Side-chain swaps in a minibinder against a YjjG family nucleotidase

An aspartate on a short strand, flanked by helices rich in arginine, marked the middle of the binding site. The target was a noncanonical pyrimidine nucleotidase of the YjjG family from Eubacteriales, and the binder was a 76-residue helical miniprotein. All structures and binding outcomes described here were computed, not measured.

Target sequence: MKYRALFLDMDGTFLDFAAAERAAFFSAMKAAGASVSEREYRIYSAINDGLWKSFERGEIQKQQIREGRFGLTFEKIGFPGDGIAVEKDYERLLGEGHDLIPHAGEVLEFLADRYPLYAVTNGFAAVQRNRLHMAGIDRYMTDLFISEEIGYQKPKKEFFDRCFARIGGDLSPSEVLLVGDSLTSDIRGANAAGLDACWFNPDRKANGAGVHVEYEIRCLTRLKELLGP

Starting binder: MSEREDARAERVARAFEHLADQAEQALERGDRAEARFLIERLEHILEFQRDNRRFWSKYGPPLLARLERIKAALRR

In silico complex, binder last:
């Protein structure tokens, strides 16, 4: 095993984004005076996912997600609310969501003793920093690369090119393993930039995206076997 | 204390030094926005290491001093 560094996706890989999204949605809607259930949450979640996918493809800017996701949801569910006001509350609440994917803490501690760890995320900078801090896992990172600050997003090759420029030295992309859960963001990005890819796939989804993985794992503890000693 | 803890502290220090070099180069060419951005990142790296006793015993104080010099240069 010849990796000199690890790039680690956060949401869906080490942080439980679904739990954070759900909690923030219900709390923000309750504060706005809306009576919502699983149906309304699933509508929101689908809209949010679709907007993030459009962002990955370069079809919209990240601010368009922020400005539109609650407005689109309100239109669909028939709620006469102020989407911008709810968005502001939602982002604060989302930033408080810090549940970990099972075994994430022990695996990060193990890996941080052996490799420089770089978090790589498409999320909003303030939100992601606060979640990593509250989860107590920012301490394991050598650096955090956020698309909003880098100026490109996963899966764009340019995102990774800028990460390598910040890291410096003679680190080659082929000496880096990317660990992520998203075929269209993480794995496609690793393929485009020449990193090896480890697909975290606890739900046993099919690889329908036509991307190449060097490893597929269902539990994060498998990384201790692949990358240690 | 393990060789891994020493190596980790050194890796973080080298990452910090590389970014500090970039910040100083940005200041030399007058790119104050880039320098401010890199200073923020340097501050985050130190915060990430807030509980890393090995890092702070050997590398932290001189790196913090360097960061303060970079910040002072930006204010001029």
């Amino acid at each position: 095993m010849k990796y000199r560094a690890l790039f680690l996706d956060m949401d869906g890989t080490f942080l439980d984004f679904a739990a954070a999204e759900r909690a923030a949605f219900f709390s923000a809607m309750k504060a706005a005076g809306a009576s919502v259930s699983e149906r309304e949450y699933r509508i929101y979640s689908a809209i949010n996912d679709g907007l993030w996918k459009s962002f990955e493809r370069g079809e919209i800017q990240k601010q368009q997600i922020r400005e539109g996701r609650f407005g689109l949801t309100f239109e669909k569910i028939g709620f006469p609310g102020d989407g911008i006001a709810v968005e502001k509350d939602y982002e604060r609440l989302l930033g408080e969501g810090h549940d970990l994917i099972p075994h994430a803490g022990e695996v990060l501690e193990f890996l941080a003793d052996r490799y420089p760890l770089y978090a790589v995320t498409n999320g909003f900078a303030a939100v992601q920093r606060n979640r990593l801090h509250m989860a107590g896992i920012d301490r394991y990172m050598t650096d955090l690369f956020i698309s909003e600050e880098i100026g490109y997003q996963k899966p764009k090759k340019e995102f990774f090119d800028r990460c390598f420029a910040r890291i410096g030295g003679d680190l080659s992309p082929s000496e880096v393993l990317l660990v992520g859960d998203s075929l269209t963001s993480d794995i496609r990005g690793a393929n485009a930039a020449g990193l090896d890819a480890c697909w975290f796939n606890p739900d046993r989804k099919a690889n329908g995206a036509g991307v190449h993985v060097e490893y597929e794992i269902r539990c994060l503890t498998r990384l201790k076997e692949l990358l240690g000693p | 204390m393990s060789e891994r803890e020493d190596a980790r502290a050194e890796r973080v220090a080298r990452a910090f030094e590389h970014l500090a070099d970039q910040a100083e180069q940005a200041l030399e060419r007058g790119d104050r926005a880039e320098a401010r951005f890199l200073i923020e990142r340097l501050e985050h790296i130190l915060e990430f290491q807030r509980d890393n006793r090995r890092f702070w015993s050997k590398y932290g104080p001189p790196l913090l001093a360097r960061l303060e010099r970079i910040k002072a240069a930006l204010r001029r």

The binder's first helix ran from the target's A112–P116 stretch toward R166–G168, while its second helix and the following loop lay along D138–L144, which included the central D143. Each trial made swaps in the parent sequence, meaning the best binder so far.

Trial 1 combined L19I+F37A. L19 in the first helix had rested against the target's R166, and F37 in the second against its E149. Binding was expected to decrease relative to the parent sequence. I19 only grazed D143 and R166, and A37 made no lasting contact. Reduced packing probably outweighed a new hydrogen bond from binder R50 to target H133.

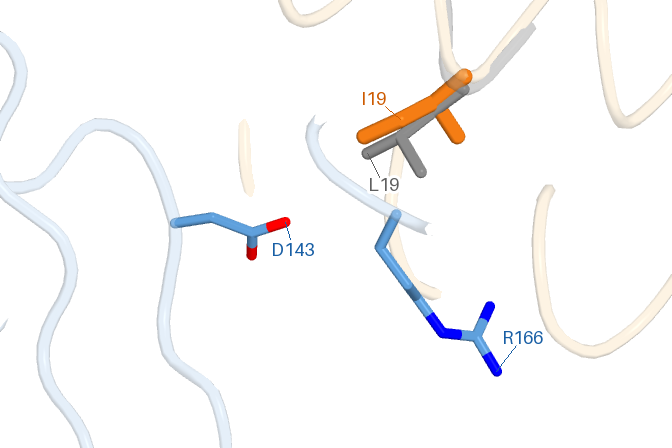
L19I near target D143 and R166, with the old side chain in gray, the new one in orange and target residues in blue. These views use one predicted model apiece and draw its polar contacts as dashes; a bond that most other predictions lack is treated as absent in the text.

Trial 2 introduced R11L+R50E. R11, in the first helix, had hydrogen-bonded to the backbone of target A112 and lain against Y115 and P116, while the loop residue R50 had formed a salt bridge with target D138. The variant was predicted to bind far worse, and no reliable complex emerged. Leucine cannot donate a side-chain hydrogen bond and glutamate might repel D138, so either swap could have been responsible.

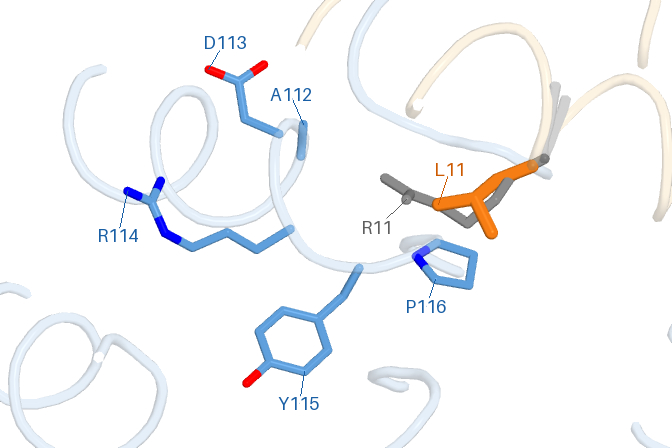
R11L beside target residues A112 to P116.

Trial 3 tested A15D+R50F. A15, in the first helix, had brushed the target's T142, and R50 had paired with its D138. The modelled variant associated much less readily than the parent sequence and had no dependable placement. Possible causes were the lost salt bridge and a new charge at the interface.

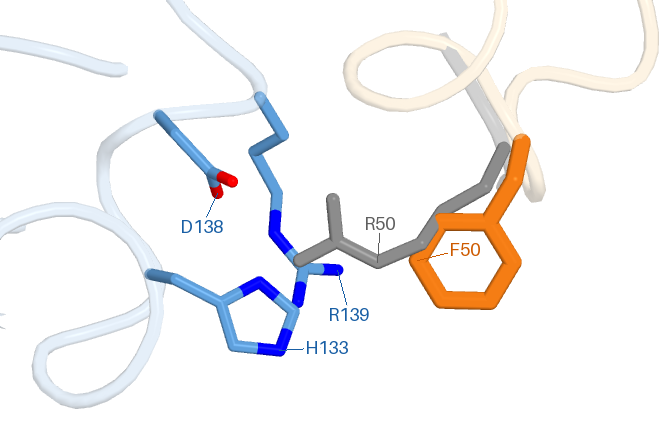
R50F, overlaid on the parent sequence's pose, near target H133, D138 and R139.

Trial 4 paired R11E+F37L, replacing the residues that met the target's A112 backbone and E149, respectively. Judged against the parent sequence, these swaps sharply diminished predicted binding and left the pose uncertain. Glutamate would be a poor partner for a backbone carbonyl, although the smaller residue at 37 may also have mattered.

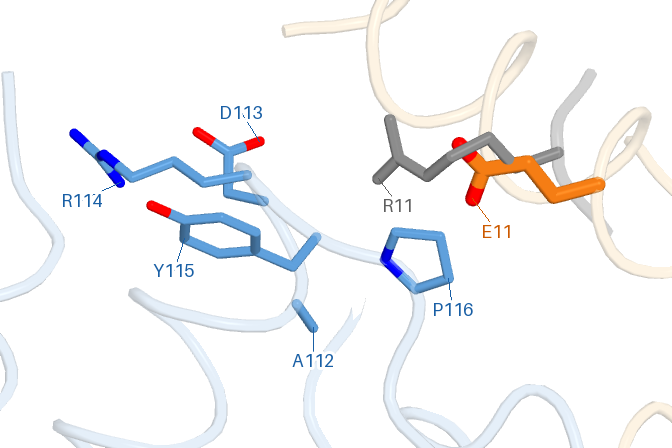
R11E beside target residues A112 to P116.

Trial 5 made E5R+F48L. E5, early in the first helix, had lacked a stable partner, and F48, at the end of the second, had covered target D138, M141 and D143. The variant was a better predicted binder and became the parent sequence. R5 formed a salt bridge with target E109. L48 stayed against D138 and D143, and its backbone hydrogen-bonded to that of R139. The binder's I45 and Q49 also reached target D143 and M141. Better charge matching and a closer fit along the strand may both have helped.

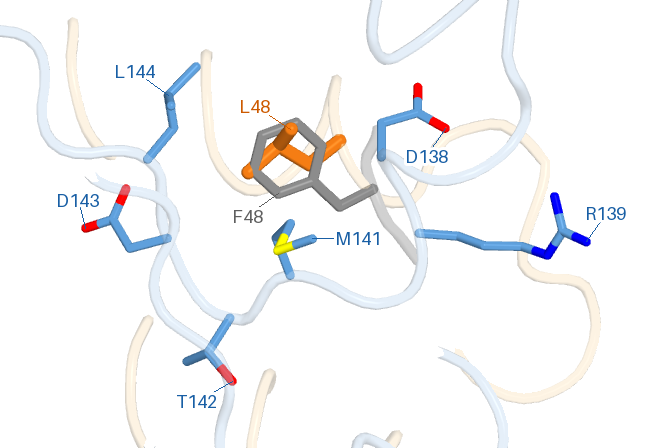
F48L beside target D138, R139, M141 and D143.

Trial 6 combined R11L+L48M. R11 had bonded to the target's A112 backbone, and L48 had sat against its D138 and D143. Binding was expected to fall steeply, and the binder could not be placed reliably. Since methionine is a fairly conservative substitute for leucine, the loss of R11 was the likelier cause.

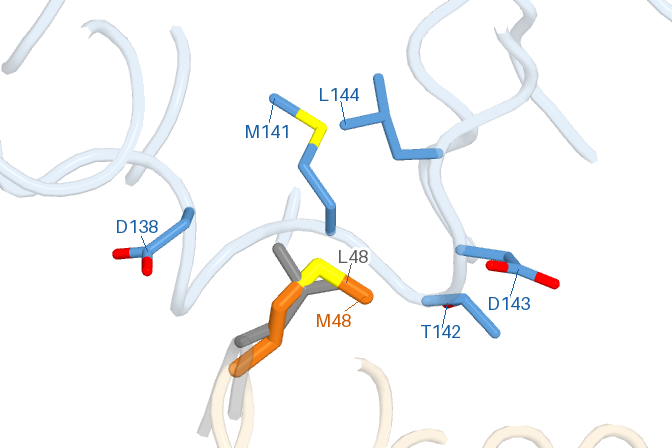
L48M beside target D138 and M141 to L144.

Trial 7 introduced R4D+R5Y near the start of the first helix. R4 had lain against target D113 and R114, and R5 had paired with E109. The variant was predicted to bind much worse, with no trustworthy pose. Exchanging these positive charges for an acid and an aromatic ring probably suited the acidic E109 and D113 poorly.

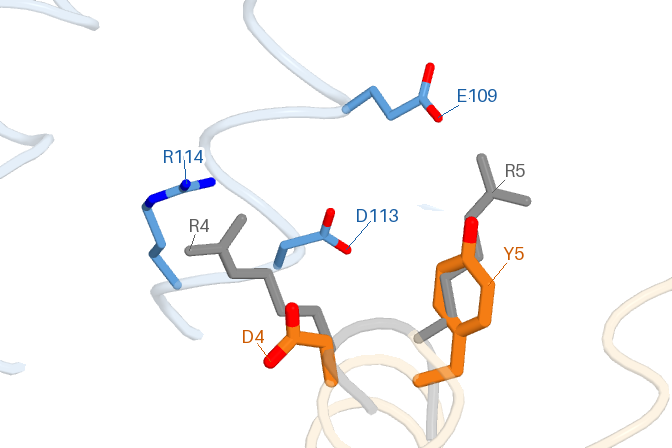
R4D+R5Y near target E109, D113 and R114.

Trial 8 tested V12L+H18F in the first helix. V12 had scarcely reached the target's T142, and H18 had touched its G168. The modelled variant associated more readily and replaced the parent sequence. L12 settled against T142, F18 spread across R166, I167 and G168, and binder R5 gained a salt bridge with target D113. Broader nonpolar contact was a plausible explanation, though neither swap was tested alone.

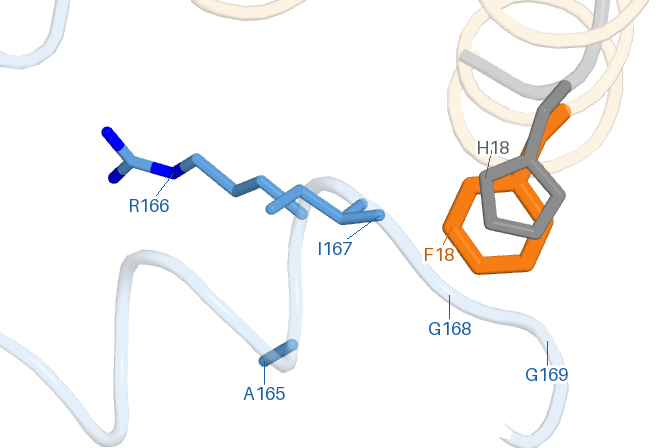
H18F beside target residues A165 to G169.

Trial 9 made the single swap R4E, where arginine had touched target D113 and R114 despite sharing the latter's charge. Judged against the parent sequence, it greatly diminished predicted binding. E4 kept contact with D113 and formed a salt bridge with R114, while binder F18 lost target R166. These contacts did not readily explain so large a drop, but an acid may have been unwelcome beside D113.

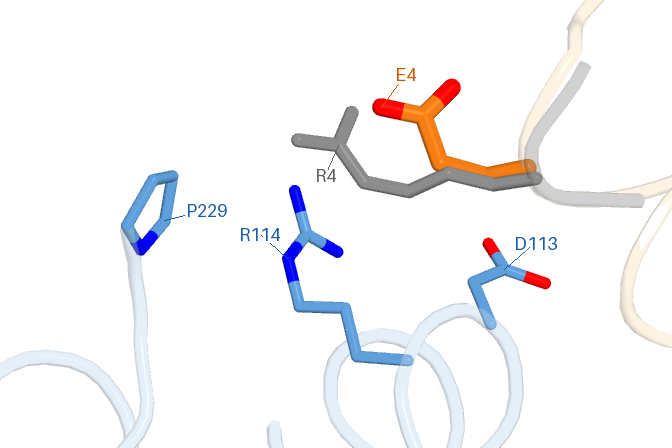
R4E near target D113, R114 and P229.

Trial 10 tested R11Y, replacing the arginine that bonded to the target's A112 backbone and leaned on P116. The variant was a far worse predicted binder and yielded no credible complex. This isolated the importance of R11, whose flexible reach and charged hydrogen-bond donor a rigid tyrosine presumably could not reproduce.

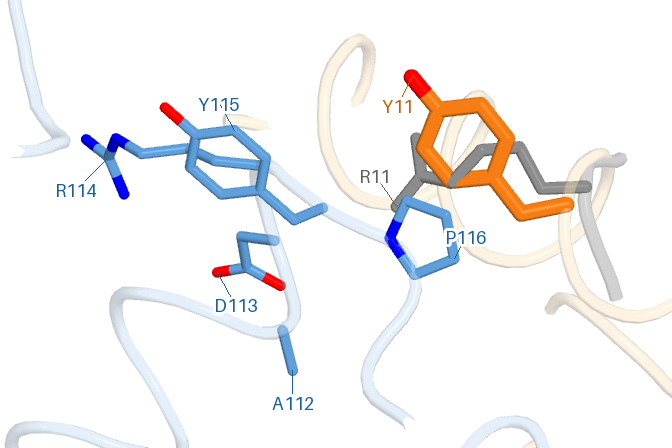
R11Y beside target residues A112 to P116.

Trial 11 paired R11Q+L48A. R11 had held the target's A112 and P116, and L48 had covered its D138, M141, D143 and L144. Binding was expected to decrease greatly. Q11 still touched P116 but hydrogen-bonded to T142 instead of A112. A48 retained only D138, and binder I45 lost target D143. Both shorter side chains seemed unable to reach their former partners.

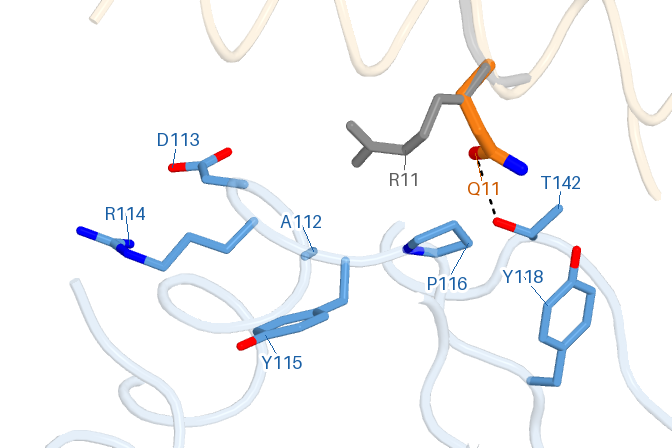
R11Q among target A112 to P116, Y118 and T142.

Trial 12 combined M1R+L19Y. The terminal M1 had grazed target D113, and L19 had rested on R166. The variant was predicted to bind far worse, and its position on the target was unresolved. Tyrosine may have crowded the space beside R166, but no contacts were available to confirm this.

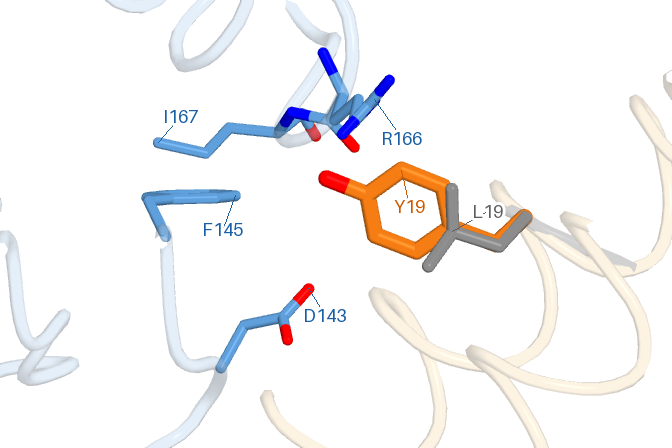
L19Y, overlaid on the parent sequence's pose, near target D143, F145, R166 and I167.

Trial 13 introduced I45N in the second helix, where isoleucine had pressed against the target's D143. The modelled variant associated more readily and was carried forward. N45 kept that contact and added a hydrogen bond to D143, although binder R11 and L19 loosened from target P116 and R166. The amide probably gave the carboxylate a polar partner that a hydrocarbon side chain could not provide.

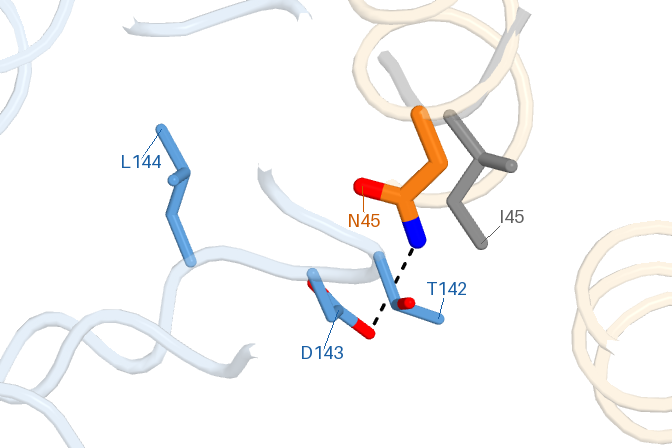
I45N beside target T142, D143 and L144.

Trial 14 tested F37M+Q49L in the second helix. F37 by then lay against target R166, and Q49 hydrogen-bonded to the backbone of R139 and M141. Judged against the parent sequence, the pair severely diminished predicted binding, leaving no well-defined pose. Losing either the ring beside an arginine or the amide's hydrogen bonds could have accounted for this.

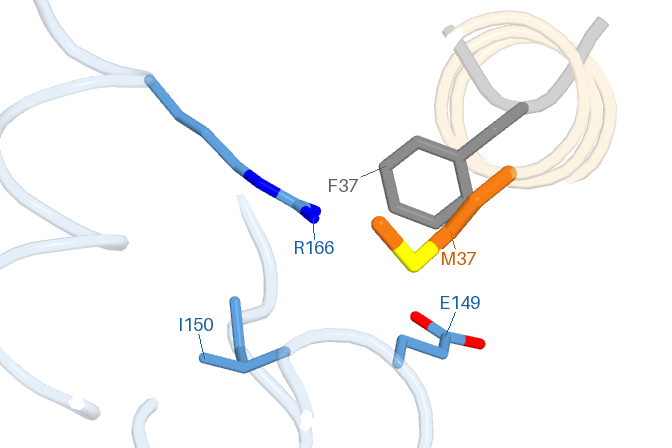
F37M near target E149, I150 and R166.

Trial 15 made R5F, replacing the arginine that formed salt bridges with target E109 and D113. The variant was a worse predicted binder than the parent sequence. F5 still touched D113 but could form no salt bridge, which suggested that charge contributed at this position.

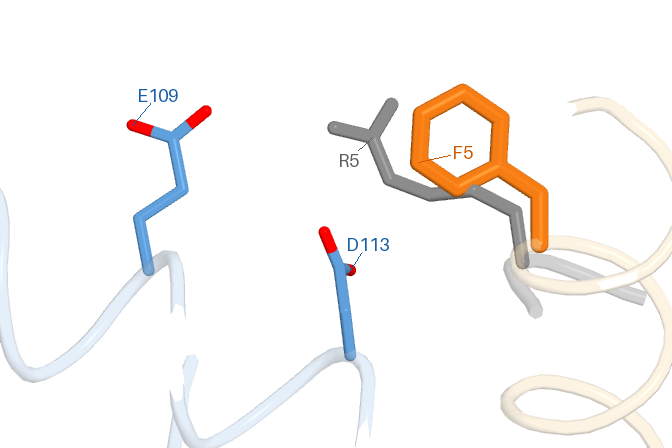
R5F near target E109 and D113.

Trial 16 combined F16Y+L19I in the first helix. F16 had lain against the target's T142, and L19 had only light contact with D143 and R166. Binding was expected to increase, and both swaps were kept. Y16 remained against T142 and hydrogen-bonded to its backbone, while I19 merely skimmed D143 and binder Q49 lost its bond to target R139. The new hydroxyl was the likelier source of the gain, though it was not tested separately.

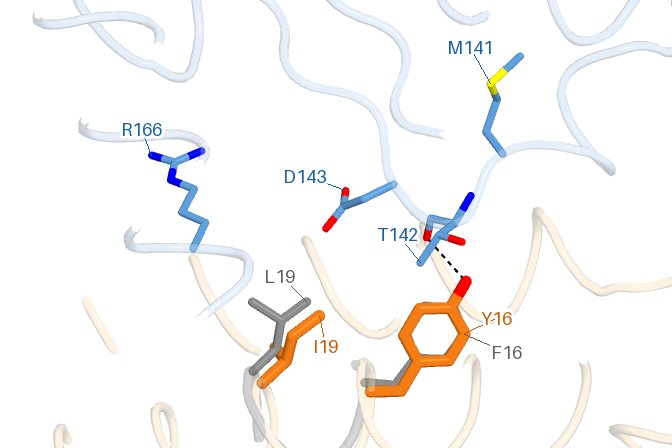
F16Y+L19I near target M141, T142, D143 and R166.

The best design overall carried E5R+V12L+F16Y+H18F+L19I+I45N+F48L. It had a confidently modelled interface and was predicted to bind far better than the starting binder.

Final binder: MSERRDARAERLARAYEFIADQAEQALERGDRAEARFLIERLEHNLELQRDNRRFWSKYGPPLLARLERIKAALRR

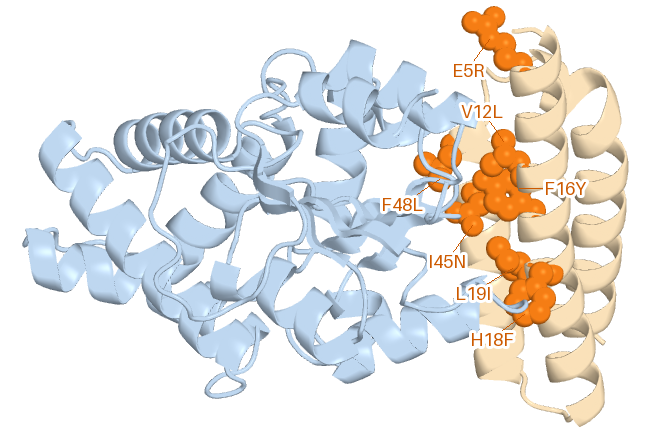
The final complex, with the target in pale blue, the binder in pale orange and side chains that differ from the start as orange spheres.

The predictions favored arginine at binder positions 4, 5 and 11, facing the target's E109–P116 stretch, and asparagine at 45 to hydrogen-bond with target D143. Each of these preferences was supported by a single swap. Paired swaps gave less direct support for L12 and Y16 against target T142, F18 over I167 and G168, and L48 against D138, M141 and L144. They also favored keeping the binder's F37 beside target R166, Q49 at the M141 backbone and R50 opposite D138. The changes most clearly disfavored were an acid at binder position 4, the loss of positive charge at 5 and the replacement of R11. Alanine at 48 and tyrosine at 19 were also suspect, although each appeared only alongside another swap.